# Reading a charged strand face: a minibinder on a leucine-rich repeat protein

One arginine gives this site its character. It sits on a strand of the target among acids and other basic residues, so a binder side chain that pleases one neighbor can easily offend another. The target is a leucine-rich repeat domain-containing protein from Streptomyces, and the binder is a 92-residue helical minibinder.

Target sequence: MKIARRCGGWSEMFVTDEPWDPAYTERFEDGTCDGLVIGAPVRRKSGPAVDLAFLPDVEGLRSLRILSGVADLSPVTRCSGLVRLGLPVSATSELDLAGLPELRELEAPWPVVARSLPLLAALDVLVLPEWKGASLSALGSKPVLRKLRLESSREHVTDMEGAALFPALSELRLYGGRLARSELLAGAAALEDVSLLSAKTDAIDFVGALALLQRLELENSGDIASLAPVADHPALREVTVSGSTRVVDGDLSPLLDNVRLAFVAVERGHVHYSHAPREVRRG

Starting binder: MDEIYILFYQVDQDEAERAIRRILVLFRIDGRESMRKNIREFIEEFLPDVDEDIVYDLVMYILERFVGKTYSEDEIEEVADEFVEVYEELKR

Predicted complex (target, then binder):
């Protein structure tokens, strides 16, 4: 095993490609470490499944990341002192996390945590691969949530209804899928950073209502009606329009009109655009 | 390899991904020279004490994880080569 300090102040024990030794609990008890990274960074030829039955016996365990090679994740539900939990994208069995009242950071496949997730109102950071919720309201009220990442299939549609449930949300990253009623993102009024990454939207009108927005990234975001909301935006500093993202009205002048922008990049030109990409390039 | 994985896991994932995406956008729009400043900043903030023997493999791992779904293997390799060149300049 090896202990390493994580950025952000976690001291984590790495137990990879080896069995758990009960003597390792001493490092949690004496305060040497407060986090565990366990399992196999396995591609092929997995050994026996890693047994997590010891987890509830580890006093002082505050951060847990589980890699591949674990068949039974259920002991996690008894680690009531966890502040941070990361589950592998390969996880499939549902876990009830209602017993983890101190949990502030969660990364887990949506199907694994969907039923208990609305009860986890103290979450600060939430990352959900395999997102399948019909709307943002499926997450329940999250008054202190600051960072949200949803990763979905290309065909998945997420209604932006429920954005107002996240009054502290400052960073939103959507990977894949399509936004329905994107104007409702205005309800997450604290947003400072929005990234649509292969996440399709018809419009960015919500930008005009997000007075604190500093960064907007539109990569493969589909056919966007207009960039007009950018033109007079008070806080926006960075705008990226990349990949297959296309501006339907062809008017790139909002990117020049907003003199506050410190970084502007448009990857592709089109014959109907008012300017070539290099003409709006800044930073 | 365990060392590369441990080093990657110690990096602030959200901040590092944002910086990497910026580097890749600059590569596509302005070419290799335009991204060197951002690469230098990335190395100084996230990789200050990495052994030169593993820097290429670590950078390749980082790039594959953050942008491997969107950028081609050839693009990723070109960016990684530029990372190594800038790394060597900083450690001279």
């Amino acid at each position: 095993m090896k202990i390493a300090r994580r950025c952000g102040g976690w001291s984590e024990m790495f137990v990879t490609d080896e069995p758990w030794d009960p003597a390792y609990t001493e490092r949690f008890e004496d305060g040497t470490c407060d986090g565990l990274v366990i399992g196999a960074p396995v591609r092929r030829k997995s050994g026996p499944a890693v047994d997590l039955a010891f987890l509830p016996d580890v006093e002082g365990l505050r951060s847990l990341r589980i890699l591949s090679g674990v068949a039974d994740l259920s002991p996690v539900t008894r680690c009531s002192g966890l502040v941070r939990l990361g589950l592998p994208v390969s996880a499939t069995s549902e876990l009830d996390l209602a017993g983890l009242p101190e949990l502030r950071e969660l990364e887990a496949p949506w199907p694994v945590v969907a039923r208990s997730l609305p009860l986890l109102a103290a979450l600060d950071v939430l990352v959900l691969p395999e997102w399948k919720g019909a709307s943002l309201s499926a997450l329940g009220s999250k008054p202190v949530l600051r960072k949200l990442r949803l990763e979905s299939s290309r065909e998945h549609v997420t209604d932006m209804e429920g954005a107002a449930l996240f009054p502290a949300l400052s960073e939103l990253r959507l990977y894949g899928g399509r936004l329905a009623r994107s104007e409702l993102l205005a309800g997450a009024a604290a947003l400072e950073d929005v990234s649509l990454l292969s996440a399709k939207t018809d419009a960015i009108d919500f930008v005009g209502a997000l007075a604190l927005l500093q960064r907007l990234e539109l990569e493969n975001s589909g056919d966007i009606a207009s960039l007009a909301p950018v033109a007079d935006h008070p806080a926006l500093r960075e705008v990226t329009v990349s990949g297959s993202t296309r501006v339907v009205d062809g008017d790139l002048s909002p990117l020049l009109d907003n003199v506050r922008l410190a970084f502007v990049a448009v990857e592709r030109g089109h014959v109907h655009y008012s300017h070539a990409p290099r003409e709006v390039r800044r930073g | 390899m365990d060392e590369i994985y441990i080093l990657f896991y110690q990096v602030d994932q959200d901040e590092a991904e944002r910086a990497i995406r910026r580097i890749l956008v600059l590569f596509r729009i302005d070419g290799r020279e335009s991204m060197r400043k951002n690469i230098r900043e990335f190395i100084e903030e996230f990789l200050p004490d990495v052994d030169e023997d593993i820097v290429y493999d670590l950078v390749m791992y980082i790039l594959e994880r953050f942008v491997g779904k969107t950028y081609s293997e050839d693009e990723i390799e070109e960016v990684a080569d530029e990372f190594v060149e800038v790394y060597e300049e900083l450690k001279r």

The arginine is Arg173. Around it on the strands lie Glu171, Asp193, Arg215, Glu217, Glu219 and Glu238, with Phe263 also on a strand and Glu267 in a loop. Helix 2 of the binder covers much of this surface, while helix 1 lies near Phe14.

Structures and outcomes alike are computed, not measured, so experiments could tell a different story, and whether any of these designs binds is unknown. Each mutant is built on the template, the best design so far, and its mutations are kept only if it beats that template. Mutated positions are the binder's; the residues they touch are the target's unless stated otherwise.

## Helix 2 over Glu171 and Arg173

The starting design is the template for D14S, R18K and R65V. Asp14 pairs with Lys147 but sits near Glu171, and its backbone hydrogen-bonds to Arg173. Arg18 forms salt bridges with Glu171 and Asp193, close to Arg173 and Arg215. The binder's Arg65, on helix 4, has no steady contact. The mutant is predicted to strengthen binding and becomes the template. Ser14 now hydrogen-bonds to Glu171, and Lys18 keeps both salt bridges. Removing an acid beside Glu171 may help, though the three changes are not separated.

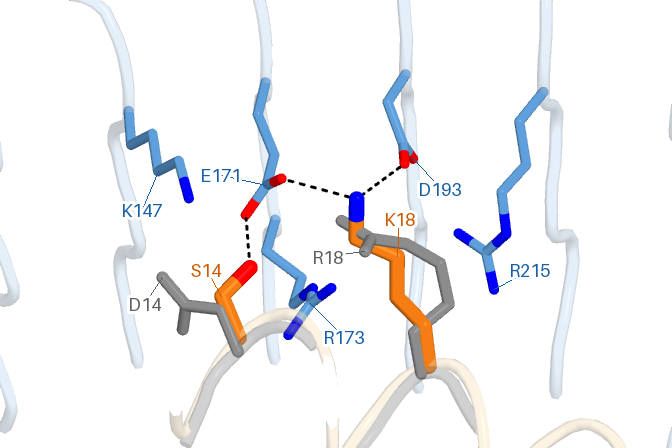
R18K and D14S near Lys147, Glu171, Arg173, Asp193 and Arg215, with the old side chains gray, the new ones orange and the target's residues blue. In every panel, a dashed line is a polar contact in that particular model; the discussion ignores those that don't recur across predictions.

The next mutant combines S14W, K18R, R22I and R28K. Ser14 and Lys18 make the contacts just described; Arg22 pairs with Glu238 and lies against Phe263, and Arg28 pairs with Glu267. Together the mutations are predicted to be tolerated, with no real gain or loss, so the template stays. Trp14 spreads over Lys147, Leu148, Arg149, Glu171 and Arg173, while Ile22 keeps only Phe263 and Lys28 touches Glu267 without a salt bridge. The large aromatic surface possibly offsets the lost charge pairs.

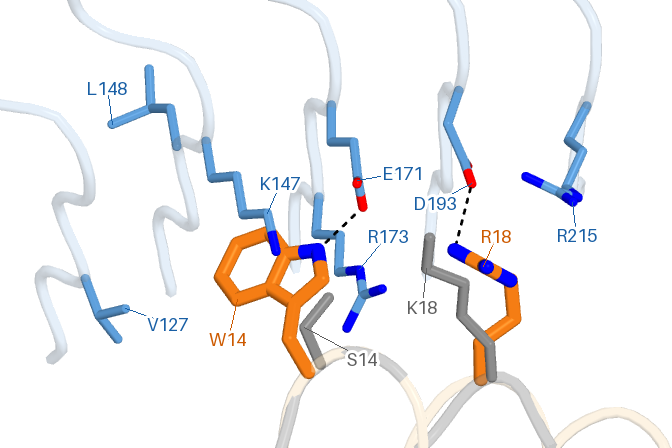
S14W and K18R, with Lys147, Glu171, Arg173, Asp193 and Arg215 among the target residues drawn.

## Helix 1 and the loops beside it

D2E, Q10T and K18H come together. Asp2 sits near Asp17, a like charge; Gln10 uses its side chain to hydrogen-bond to the backbone of Arg5; Lys18 holds Glu171 and Asp193. By the score, this mutant is neither superior nor inferior, and the template is unchanged. Glu2 reaches Thr16, Thr10 rests against Arg6, and His18 gives up both salt bridges for a hydrogen bond to Arg215. New polar contacts may make up for the lost charge pairs.

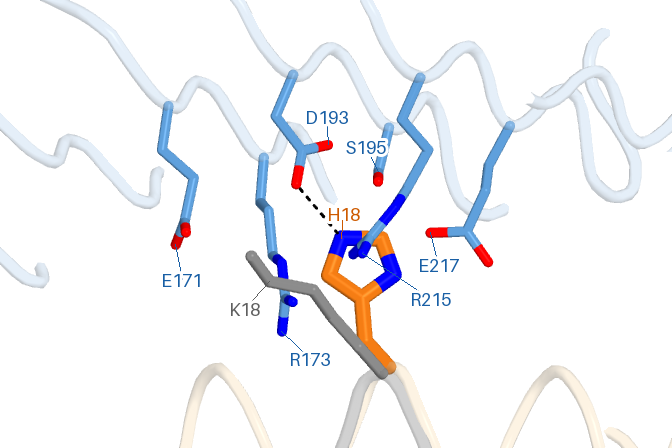
K18H near Glu171, Arg173, Asp193 and Arg215.

Another mutant carries Y5I, S14D, V25L and E77K. Tyr5 lies on Pro41 and Val42, Ser14 bonds to Glu171 and Arg173, Val25 touches Thr240, and Glu77 on helix 5 contacts nothing steadily. The predicted effect on affinity is negligible, and the template holds. Ile5 keeps only Pro41, Leu25 moves to Glu267, and Lys77 remains idle. Asp14 regains Lys147 but again sits near Glu171, a trade that may roughly cancel. That leaves the benefit of Ser14 in doubt.

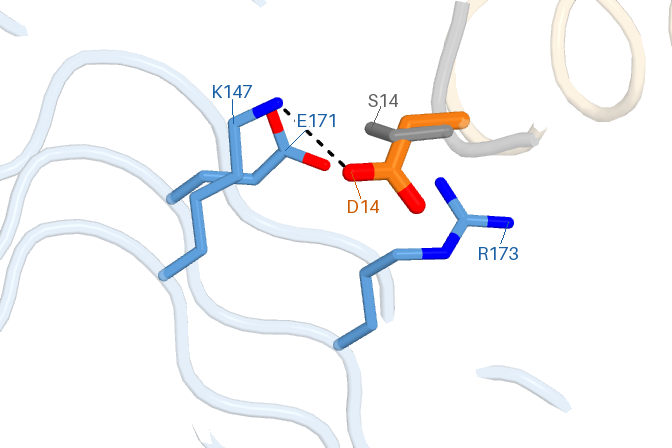
S14D near Lys147, Glu171 and Arg173.

## The edge at Glu267 and Arg281

Here the mutations are I6M, R28L, I29R and K69W. Ile6 covers Lys2 and Phe14, Arg28 pairs with Glu267, Ile29 lies on Ala265 and Glu267, and Lys69 on helix 4 rests on Tyr175. The combination is computed to be highly unfavorable and is dropped. Met6 and Trp69 keep their predecessors' partners. Arg29 gains hydrogen bonds to the backbone of Val264, Arg282 and Gly283, yet it sits near Arg281, while Leu28 has hardly any contact with Glu267. A likely cost is charge: one positive group lost beside an acid, another added beside an arginine.

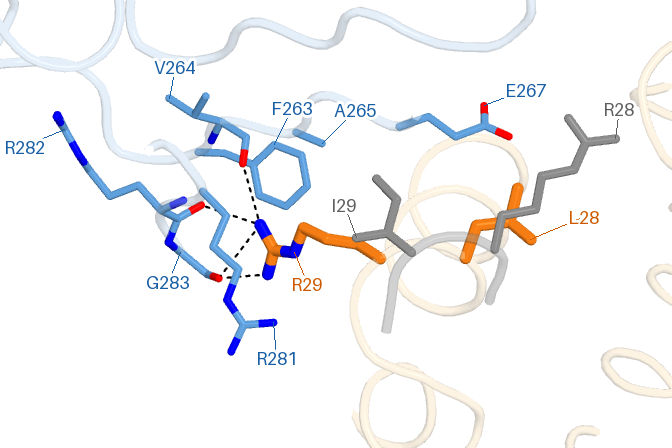
I29R and R28L near Phe263, Ala265, Glu267, Arg281 and Gly283.

## Arg22, between Glu238 and Phe263

D12N, E15A and R22S are made together. Asp12, in a loop, grazes Cys7; Glu15 sits near the like-charged Glu171; Arg22 serves both Glu238 and Phe263. The mutant is expected to reduce affinity severely, so the template remains. None of the three new residues has a steady contact. Ser22 is probably too short, and it has no charge to offer Glu238.

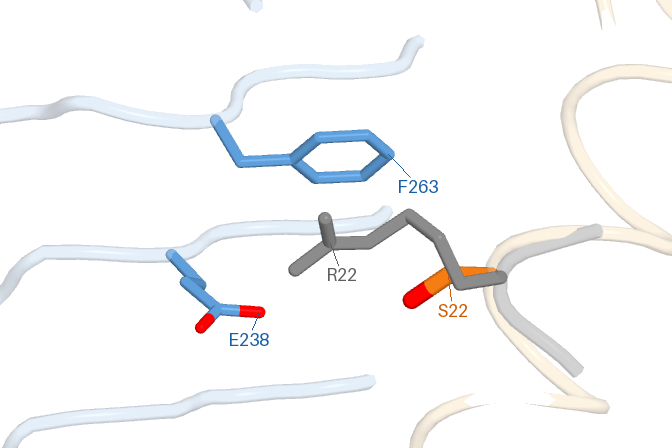
R22S near Glu238 and Phe263.

With R21Q, R22A and V25L, two neighboring arginines change at once. Arg21 lies on Leu197 and pairs with Glu219, Arg22 holds Glu238 and Phe263, and Val25 touches Thr240. This mutant is inferior by the score and is set aside. Gln21 turns to Arg173, Ala22 touches nothing steadily, and Leu25 adds Glu267 to Thr240. The loss of two positive charges facing acids likely outweighs the extra contact of Leu25.

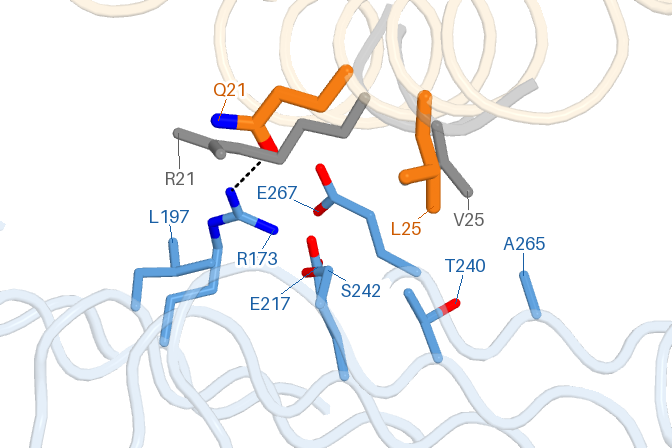
R21Q and V25L near Arg173, Leu197, Glu217, Thr240 and Glu267.

D12Y, E15R, K18Q and R22H alter four positions that touch or approach Cys7, Glu171, Asp193 and Glu238, as described above. The set is predicted to be very damaging, and the template stands. Tyr12 gains hydrogen bonds to Arg6, through its backbone, and to Glu107; Arg15 finds no steady partner. Gln18 and His22 retain single hydrogen bonds, to Asp193 and Glu238. These are probably weaker substitutes for full salt bridges, but the binder also shifts as a whole, so no single change can be blamed.

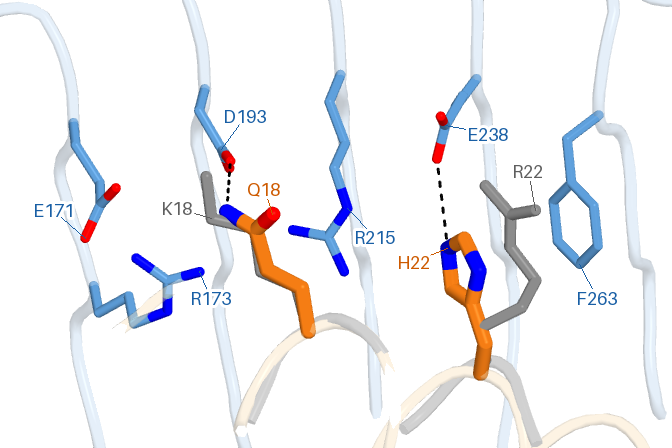
K18Q and R22H near Glu171, Asp193, Arg215, Glu238 and Phe263.

## The core of helix 2

V11M, K18E, V25S and L26M are tried as a group. Val11, in a loop, has no steady contact; Lys18 bridges Glu171 and Asp193; Val25 touches Thr240; Leu26 lies on Phe263. Predicted binding is much weaker, and the mutations are discarded. The model gives no trustworthy placement for this mutant, so new contacts cannot be read. The likeliest problem is Glu18, an acid brought to a spot lined by two acids.

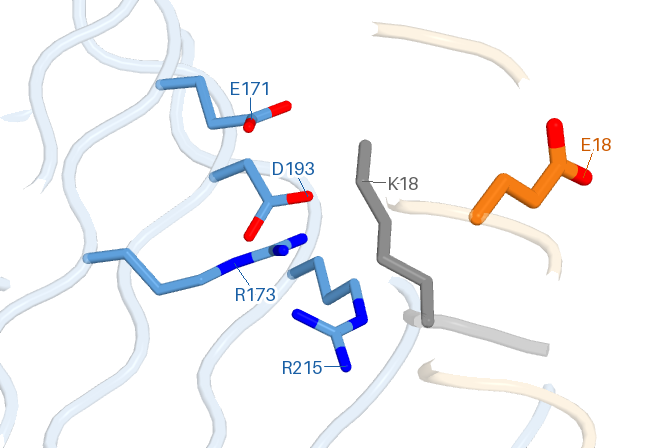
K18E, laid onto the earlier design's pose, near Glu171, Arg173, Asp193 and Arg215.

Q10R, V11A, E17G and R22W follow. Gln10 bonds to the backbone of Arg5, Val11 is free of steady contacts, Glu17 pairs with Arg149 and Arg173, and Arg22 holds Glu238 and Phe263. The mutant is far inferior by the score, leaving the template in place. Again the predicted placement is too uncertain to interpret. Both salt-bridging positions lose their charge, which is a plausible reason.

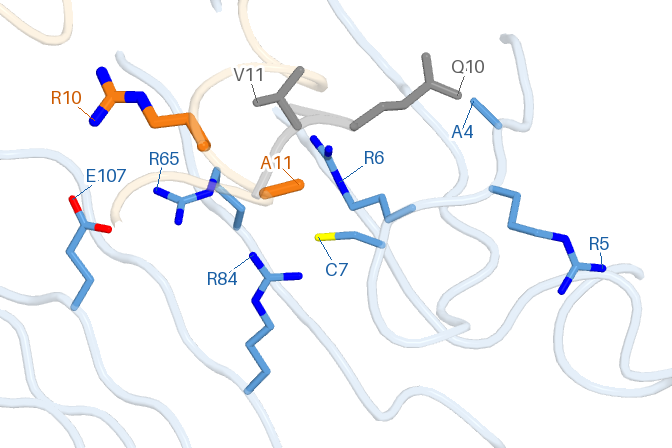
Q10R and V11A, laid onto the earlier design's pose, near Arg5, Arg6, Cys7 and Glu107.

## Helix 1 around Phe14

Next come D2L, I6R, R22K and R28K. Asp2 is near Asp17, Ile6 covers Lys2 and Phe14, and the two arginines pair with Glu238 and Glu267. The group is predicted to be tolerated, with the score essentially level, so nothing is carried forward. Leu2 settles on Thr16, Asp17 and Pro41. Arg6 still covers Phe14, though close to Lys2. Lys22 keeps both of Arg22's partners, and Lys28 touches Glu267 without a salt bridge. Conserving positive charge at 22 and 28 may explain the tolerance.

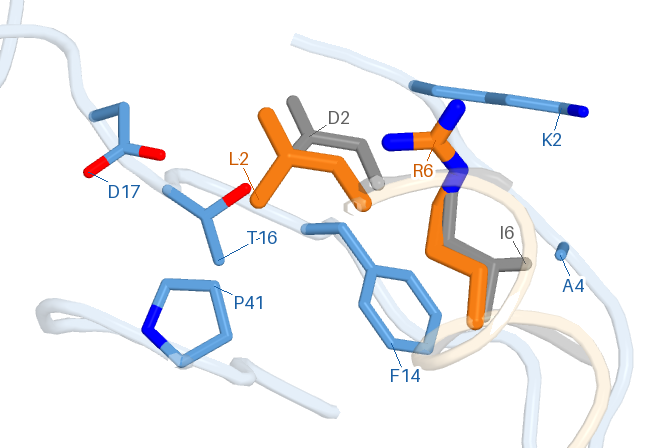
I6R and D2L near Lys2, Phe14, Thr16, Asp17 and Pro41.

I6W, Q10E, R22Q and R28D revisit some of the same positions, whose partners are Phe14, the backbone of Arg5, Glu238 and Glu267. The result is computed to be strongly unfavorable, and the template is kept. The binder adopts a different pose: Trp6, Glu10 and Gln22 lose steady contact, and Asp28 pairs with Arg154 instead. Asp28 would place an acid against Glu267 in the original pose, which may help to drive the change.

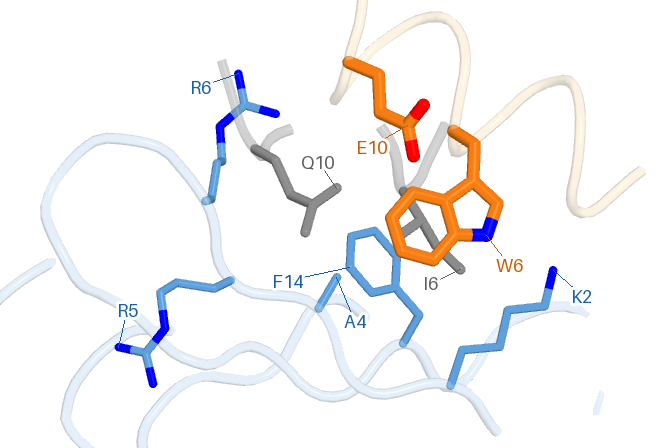
I6W and Q10E near Lys2, Ala4, Arg5, Arg6 and Phe14.

I4V, Y5F, Q10M and G31A make up another mutant. Ile4 and Gly31 have no steady contact, Tyr5 lies on Pro41 and Val42, and Gln10 bonds to the backbone of Arg5. The mutant is expected to enhance affinity, and it becomes the new template. Phe5 reaches Phe14, Val37, Pro41 and Leu67; Met10 covers Ala4, Arg5, Arg6 and Phe14. Val4 stays free and Ala31 only grazes Arg281. Greater nonpolar contact around Phe14 is the probable reason, with credit shared by the group.

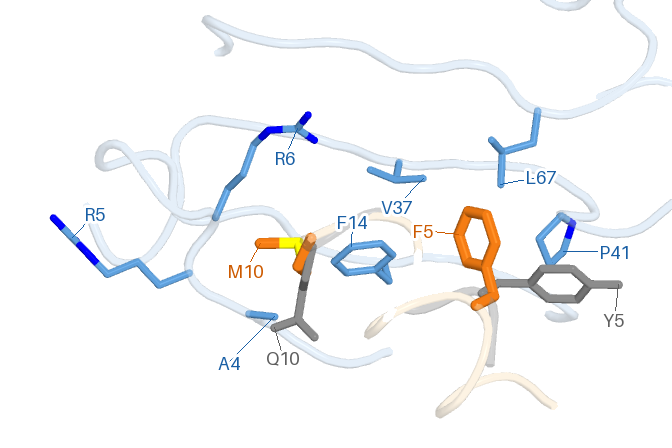
Q10M and Y5F near Ala4, Arg6, Phe14, Val37, Pro41 and Leu67.

## Arg21 and the acids at 217 and 219

On this template come V11D, R21E and T70P. Val11 is free of steady contacts, Arg21 lies on Leu197 and Glu217 and pairs with Glu219, and Thr70 on helix 4 lightly brushes Tyr175, Glu219 and Asn220. The mutant is predicted to be severely damaging and is rejected. Its placement is unreliable, so no new contacts can be given. Glu21 would face two acids, and repulsion is the likely trouble.

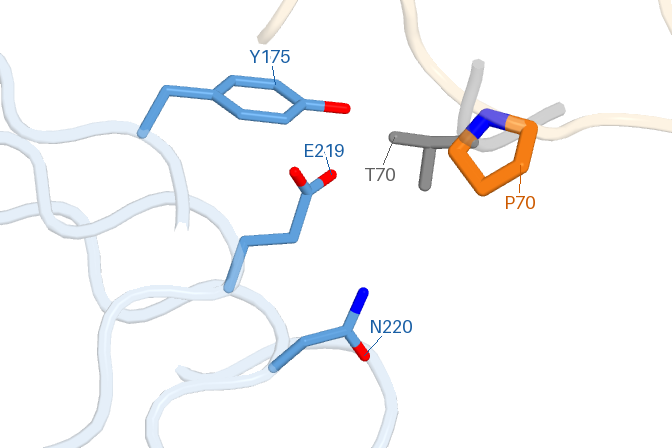
T70P, laid onto the earlier design's pose, near Tyr175, Glu219 and Asn220.

E15G, R21K and L26F change helix 2 alone. Glu15 is near Glu171, Arg21 has the contacts just given, and Leu26 lies on Phe263. Affinity is expected to fall sharply, and the template survives. Yet Lys21 pairs with both Glu217 and Glu219, losing only Leu197, and Phe26 still covers Phe263. Gly15 touches nothing steadily. These contacts do not explain so large a drop.

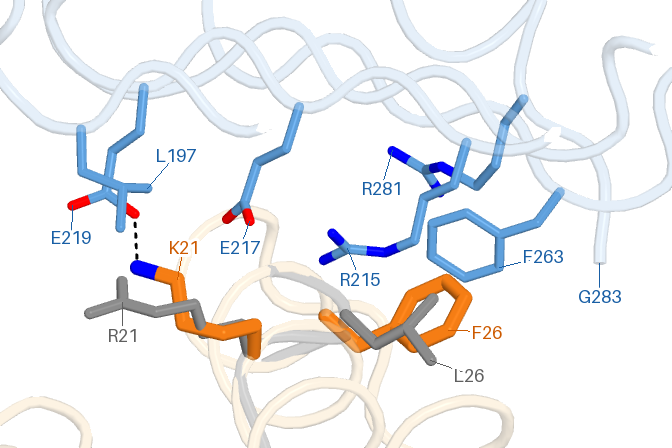
R21K and L26F near Leu197, Glu217, Glu219 and Phe263.

## Positions 10 and 18 revisited

M10F, D12N and Y71F are tested together. Met10 covers Ala4, Arg5, Arg6 and Phe14; Asp12 has no steady contact; Tyr71, in a loop, grazes Glu219. The mutant is predicted to weaken binding, so the template stays. Phe10 swings to the target's Arg65 and Arg84, Asn12 remains free, and Phe71 still grazes Glu219. The bulkier, more rigid ring probably fits less well where Met10 lay.

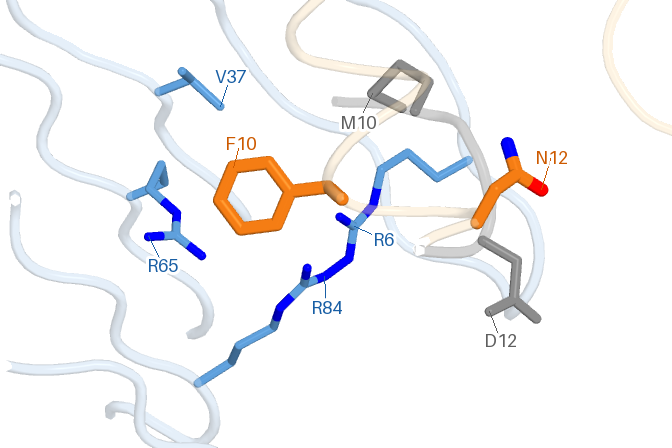
M10F and D12N, with the old binder laid onto the new pose, near Arg6, Val37, Arg65 and Arg84.

K18L, A31R and K69E are combined as well. Lys18 pairs with Glu171 and Asp193, Ala31 barely meets Arg281, and Lys69 rests on Tyr175. The set is computed to be unfavorable and is not kept. Leu18 still lies on Arg173, Asp193 and Arg215; Arg31 bonds to the backbone of Gly283, and Glu69 to Tyr175. Leucine offers no charge to the two acids, a likely loss that the new hydrogen bonds do not appear to repay.

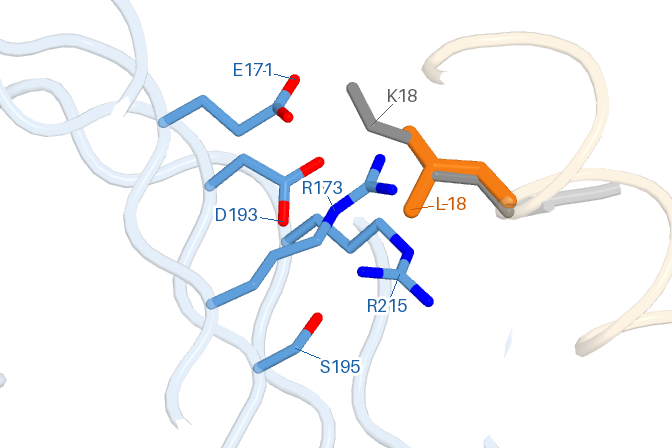
K18L near Glu171, Arg173, Asp193 and Arg215.

The overall best is therefore the mutant with I4V, Y5F, Q10M and G31A, built on D14S, R18K and R65V. It is predicted to bind better than the starting design.

Best design: MDEVFILFYMVDQSEAEKAIRRILVLFRIDARESMRKNIREFIEEFLPDVDEDIVYDLVMYILEVFVGKTYSEDEIEEVADEFVEVYEELKR

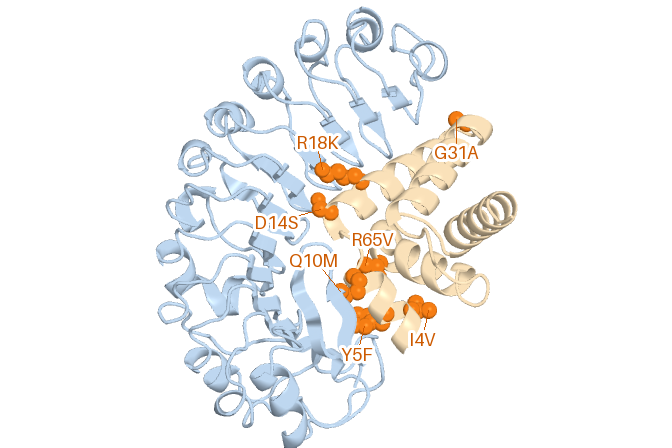
The whole complex, with the target pale blue, the binder pale orange and the side chains that differ from the start shown as orange spheres.

## What this target wants from a binder

The predictions favor a row of positive charge on helix 2. Position 22 wants arginine or lysine for Glu238; serine, alanine, glutamine, histidine and tryptophan appear only in weaker mutants, while isoleucine passes once, alongside Trp14. Position 28 wants a positive side chain by Glu267, and position 18 suits lysine or arginine between Glu171 and Asp193. Histidine at 18 is tolerated once, but glutamine, glutamate and leucine fall in weaker groups. Arginine is the safest choice at 21, where even lysine sits in a poor group. Glu17, facing Arg149 and Arg173, is best left acidic, on the evidence of one mixed mutant.

Helix 1 should offer nonpolar side chains around Phe14: phenylalanine at 5 and a flexible methionine at 10, where phenylalanine, arginine and glutamate fare worse in their groups. Leu26 suits Phe263, and Ile29 suits the edge near Arg281. Positions 2 and 14 look forgiving.

Above all, avoid acids facing Glu171, Asp193, Glu217, Glu219 or Glu267, and avoid extra positive charge near Arg281. Glu15 is an exception worth respecting: it sits near Glu171, yet every mutant that replaces it is predicted to be much weaker. Since mutations came in groups, these remain leanings rather than proofs.